# Tuning a helical minibinder against a phycobilisome protein

The target is a cyanobacterial phycobilisome protein, or possibly one domain of it. The site in question is a mostly helical stretch, broken by a short loop, where leucines and alanines lie among polar and charged residues.

Target sequence: MANKATVADHEFEVRTQLVDIELAPLDMQAVLYQADREGRFLEQTDLLPLARLQQDLALAEALNVLREQADDIVNAARTDLLAHFPDITEPGGGLYPEARAIACWRDLWHFLRCITYGIVIGQSPYTNAHGLARLRQLYYRLEVPLDAMVAALVALKRHSLVRLSPQQAIQQAPFFDHLIEQLQEFQIATER

The binder has 64 residues and starts as: NKMTPKEKKRRIKTILEFIPALFEEYEEKKKEAKGDDDKKEIKKEFLDELAWLLKQLVKALKDN

Backbone model:
Amino acid sequence: MANKATVADHEFEVRTQLVDIELAPLDMQAVLYQADREGRFLEQTDLLPLARLQQDLALAEALNVLREQADDIVNAARTDLLAHFPDITEPGGGLYPEARAIACWRDLWHFLRCITYGIVIGQSPYTNAHGLARLRQLYYRLEVPLDAMVAALVALKRHSLVRLSPQQAIQQAPFFDHLIEQLQEFQIATER
Amino acid sequence: NKMTPKEKKRRIKTILEFIPALFEEYEEKKKEAKGDDDKKEIKKEFLDELAWLLKQLVKALKDN
């Protein structure tokens, strides 16, 4: 069983510095830094400067949908993952014991959070190279099953985008694809 | 073009949450203002944004 300090350290690394917030519109940077420090999604009222910049409410509404439904989205992705890797949470599996599985579902939630920050930034790439390198090293050290995590992110993308309007799903897909590609690069870097 | 009832409800909720946030932003900007010209510009921006939000609200409330 992982001790509390190890689990807390893992959550801290995923919560912070995965996203290059300096790339965001200036009016959004302060609220993004605060939200990232707190490990939370931007709340509806935090999105006012974004709605102002867009002269449209559609993006802010889409981000609010993802925030409001984040738990349901992660749960759906977990269900898909467990259907594909049915033994992964059993003894001998990559997400055993239970604390590792819980950390995986929490990581998916934070990945969705970081993707929503990327959507606010409005360009790709939006991730911080230092943060990605730290996450890669952590995943390697903890022997996180990368093929399962990539599959989980693909499921996260699918379950997120179906909750959006068709226009928003098309526009926002690249932000999910970017993070999927970054995790895929973890596999290539590890093999070398 | 035409919003579904669910989308309309969400649009109205969004606008009603943004209005208090806009007032809070205005009060904060006034505290940090650097003179009368800055205060005038801050007020103009606030009123333009409020008008825009109210226009969006009326648009969402109409049945077309």

Every structure and binding outcome here comes from prediction; none has been measured. Each round makes one or two replacements in the best design so far.

## Round 1: R10->Q

R10, on binder helix 1, becomes a neutral glutamine. The starting design has no reliable placement on the target, so we cannot say what the arginine touches. The predicted effect is negligible, and we keep the start. The pose remains uncertain.

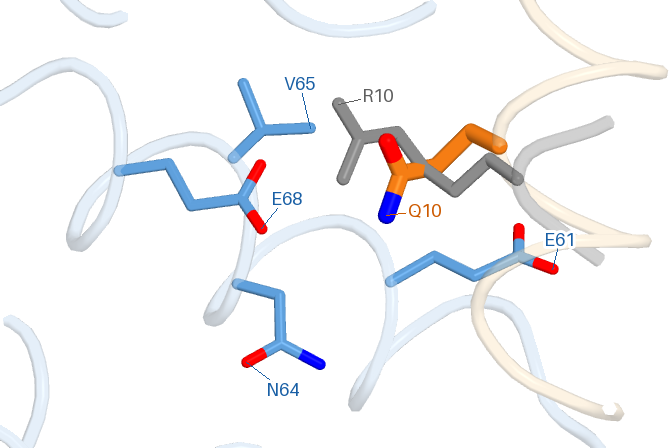
R10->Q, with the old side chain in gray, the new one in orange and target E61, N64, V65 and E68 in blue. Throughout, dashed lines are the polar contacts of just the one model drawn; only those that persist from model to model count as bonds in the text.

## Round 2: F18->L

Leucine takes the place of F18 on helix 1, whose partners are likewise unknown. The calculation disfavors it. There is still no trustworthy pose, but since leucine is also hydrophobic, the ring's size or shape may matter.

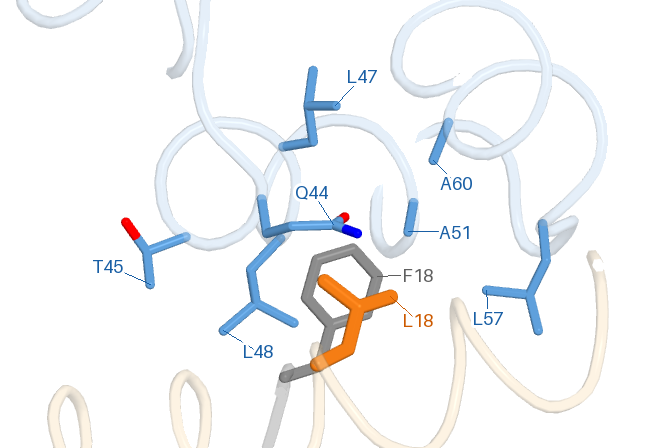
F18->L, shown with target Q44, T45, L47, L48, A51, L57 and A60.

## Round 3: F18->E

The same phenylalanine now becomes a negatively charged glutamate. By the model, this design is less likely to bind. Its placement is unresolved, so lost hydrophobic surface is only a plausible explanation.

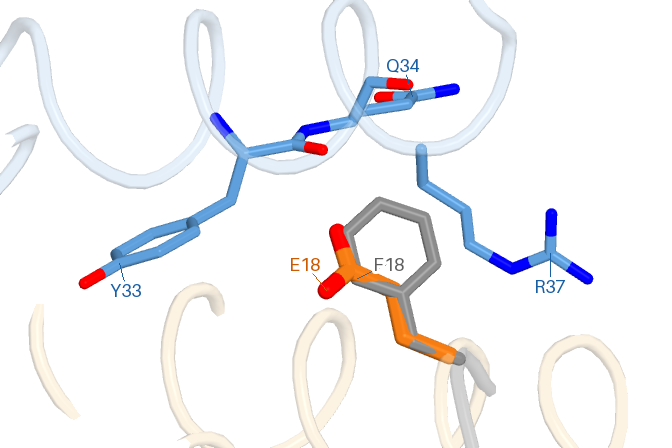
F18->E, with the old binder laid onto the new pose beside target Y33, Q34 and R37.

## Round 4: L22->F and W52->Y

L22 on helix 1 gains an aromatic ring, while W52 on helix 2 takes a smaller one. The predicted effect is negative. With two replacements and no dependable contacts before or after, we cannot assign the blame.

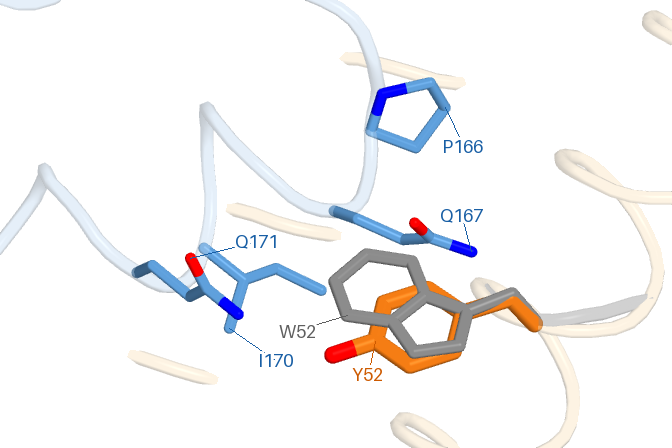
W52->Y, with the old binder superposed on the new pose near target P166, Q167, I170 and Q171.

## Round 5: F18->Q

Glutamine makes binder position 18 polar but uncharged. The variant is expected to be a weaker binder, again without a settled pose. Leucine, glutamate and glutamine all fall short, which suggests that the common cost is losing the large aromatic ring.

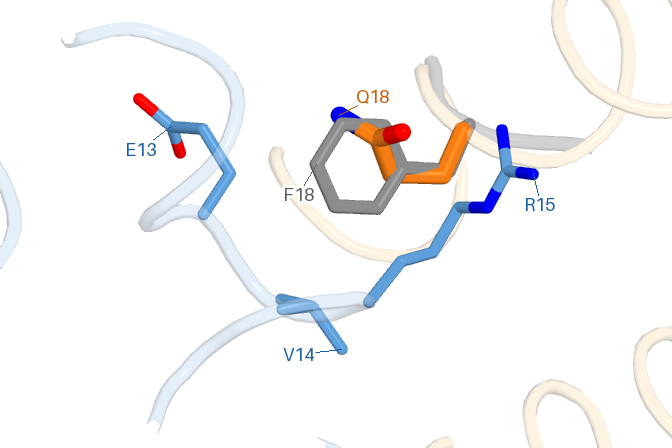
F18->Q, with the old binder overlaid on the new pose by target E13, V14 and R15.

## Round 6: R11->L

On helix 1, the long, positive R11 gives way to a hydrophobic leucine. This is disfavored by the calculation. Neither version docks convincingly, so no contact explains the loss.

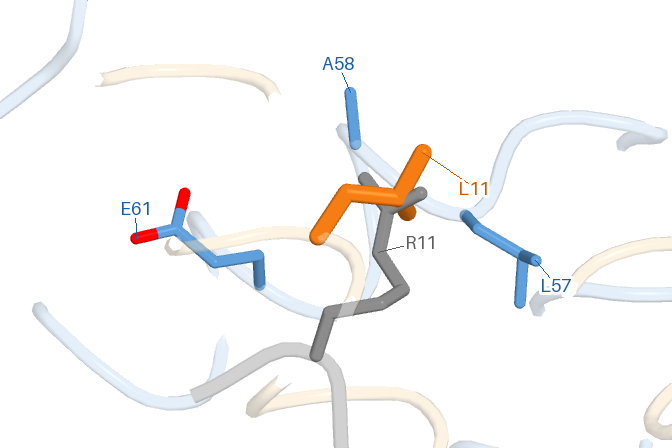
R11->L, shown with target L57, A58 and E61.

## Round 7: R11->L and A21->I

The same leucine is now paired with a bulky isoleucine at A21, further along helix 1. The model rates the pair less likely to bind than the start, which remains the best design so far. The pose is still undetermined, and isoleucine does not rescue R11->L.

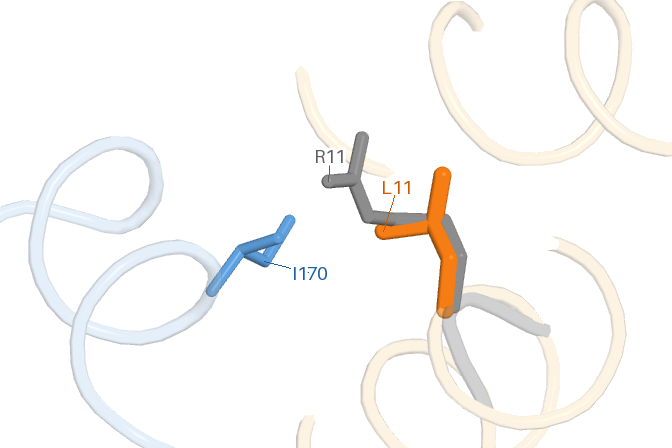
R11->L, with the old binder laid onto the new pose next to target I170.

## Round 8: W52->K

The binder's large aromatic W52 becomes a flexible, charged lysine. The prediction hardly moves, and tryptophan stays. Since both designs are poorly placed, this says little about its role in a formed interface.

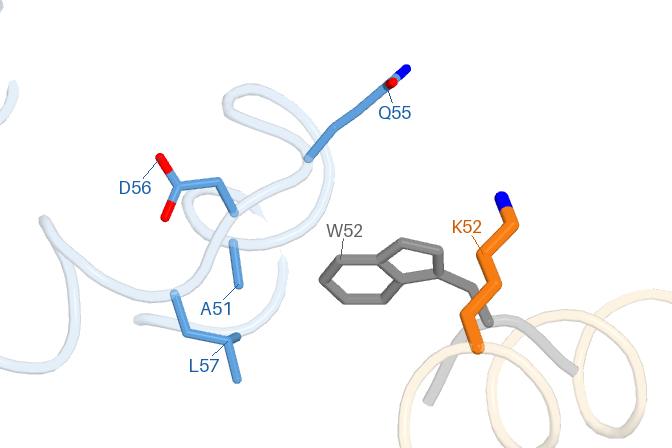
W52->K, shown with target A51, Q55, D56 and L57.

## Round 9: E49->N

E49 on helix 2, with no assignable contacts, becomes the shorter, neutral asparagine. The modelled interface improves greatly, making this the best design so far.

We now have a pose to read: N49 rests against target L48 and hydrogen-bonds to target R52. One might expect glutamate to suit that arginine, so charge pairing alone does not explain the result. Perhaps a compact, uncharged group is easier to bury beside the leucine.

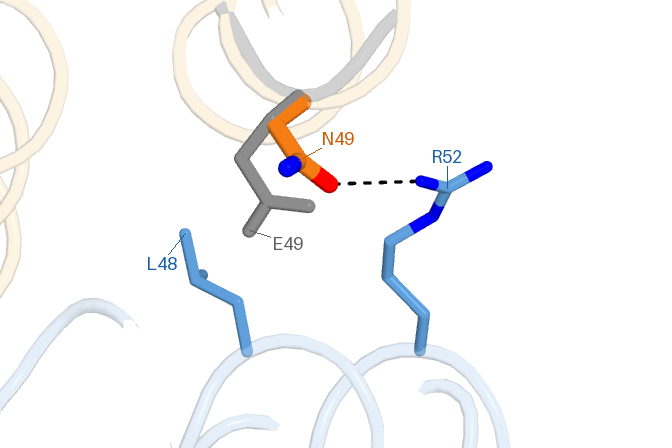
E49->N, with the old binder superposed on the new pose at target L48 and R52.

## Round 10: E45->D

E45 on helix 2 only grazes target R52, and aspartate keeps its charge on a shorter chain. The predicted effect is about neutral, so E45 is retained. D45 makes no persistent target contact, suggesting that the glancing one contributes little at this stage.

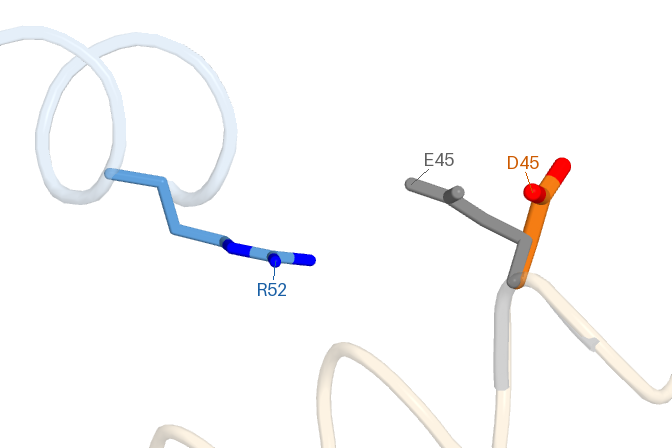
E45->D, shown with target R52.

## Round 11: R10->V and E17->K

Both positions lie on helix 1. R10 leans on target E61 and hydrogen-bonds to the backbone of target R163. E17 hydrogen-bonds to target N64 but sits near another acid, target E68. The calculation favors the pair, and both are carried forward.

V10 only brushes E61, while K17 forms a salt bridge with E68. Turning repulsion into attraction is a tempting explanation, but neither replacement is tested alone, so neither can take the credit.

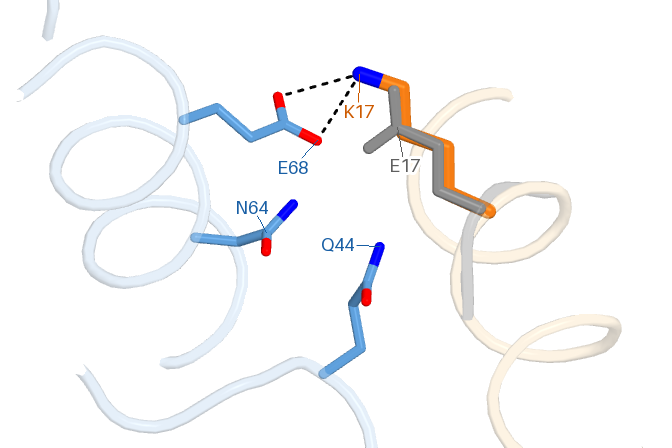
E17->K, shown with target Q44, N64 and E68.

## Round 12: L22->A

Binder L22, which lies against target T45, is trimmed to alanine. The modelled interface deteriorates, and leucine stays.

A22 scarcely reaches target L48, and binder E25 loses its hydrogen bond to T45. Binder N49 and W52 gain packing against target R52 and D56, respectively, but apparently not enough to compensate. The leucine's bulk probably helps seat helix 1.

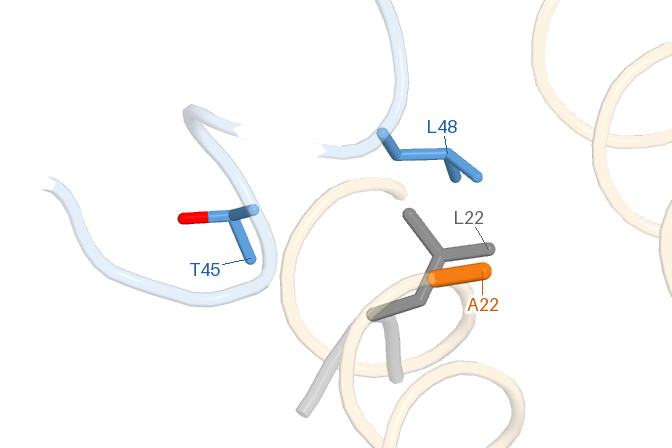
L22->A, shown with target T45 and L48.

## Round 13: K17->R

Binder K17, salt-bridged to target E68, becomes arginine, preserving the charge. This design is expected to be a far weaker binder, so we keep lysine.

R17 makes the same salt bridge, and the contacts do not account for the drop. Even a conservative replacement can shift a prediction sharply.

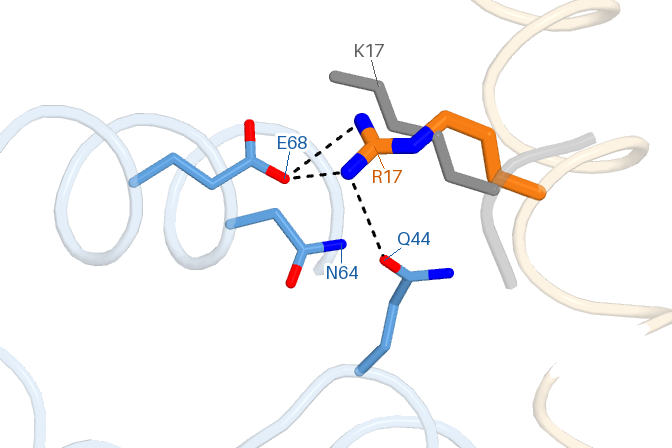
K17->R, shown with target Q44, N64 and E68.

## Round 14: N49->T

Binder N49, touching target L48 and hydrogen-bonded to target R52, becomes the small, branched threonine. The predicted effect is positive, and T49 joins the best design so far.

T49 packs against R52 without the hydrogen bond, and helix 1 changes partners. Binder K17 trades its E68 salt bridge for packing against target Q44, F18 exchanges target N64 for A51, and A21 moves from target Q44 to T45. The gain may come from this broader reseating, and the E68 bridge appears dispensable. Both replacements at position 49 fit a preference for short, neutral side chains.

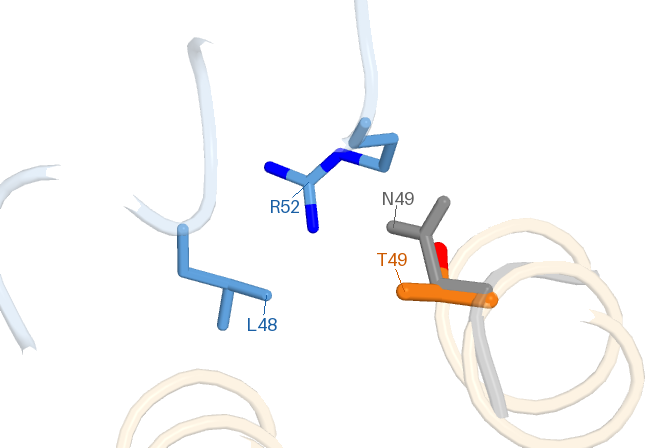
N49->T, with the old binder overlaid on the new pose at target L48 and R52.

## Round 15: Q56->L

Binder Q56 on helix 2 sits against target L57 and is replaced by leucine. By the model, the variant is less likely to bind, and glutamine is kept.

L56 still meets L57, so the contacts offer no clear reason. Glutamine's polar tip may suit a partly exposed position better.

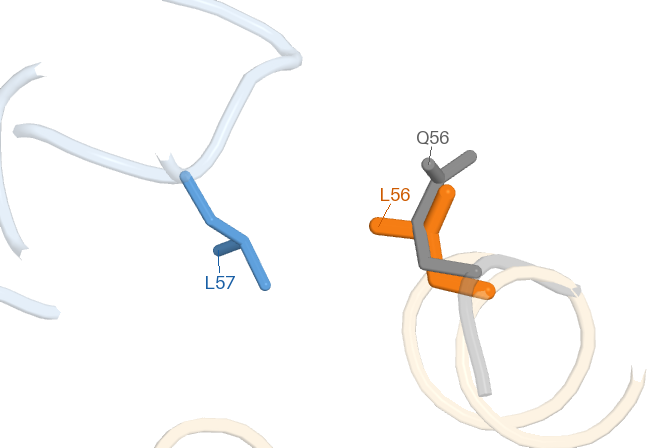
Q56->L, shown with target L57.

## The final design

The overall best comes from round 14 and carries R10->V, E17->K and E49->T, the last reached by way of asparagine. It is expected to be a far stronger binder than the start, and its interface is confidently predicted.

Final sequence: NKMTPKEKKVRIKTILKFIPALFEEYEEKKKEAKGDDDKKEIKKEFLDTLAWLLKQLVKALKDN

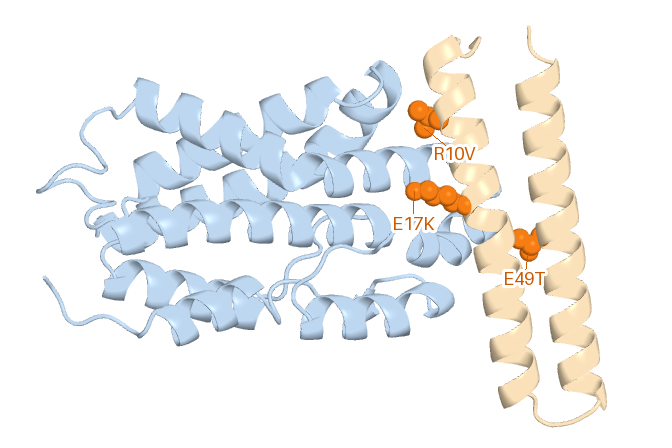
The final complex, with the target in pale blue, the binder in pale orange and the side chains that differ from the start as orange spheres.

## What this target wants from a binder

The predictions favor a hydrophobic center built around binder F18, whose ring contacts target Q44, L47, L48, A51, L57 and A60. Binder L22 adds aliphatic bulk against target L48, while I15, W52 and Q56 gather around target L57. W52 also covers target A51 and the Q55–D56 loop, although the need for tryptophan is untested in a well-placed design.

Beside target R52, the calculation prefers a short, neutral residue at binder position 49, with threonine the best of those tried. In the final model, binder E25 and E45 form salt bridges with R52, and binder R11 forms one with target E61. Binder V10 and K17, favored as a pair, lie against target E61 and Q44, respectively.

The predictions argue against removing the ring at binder position 18, shrinking L22 to alanine, leaving glutamate at 49, putting arginine at 17, or using leucine in place of R11 or Q56.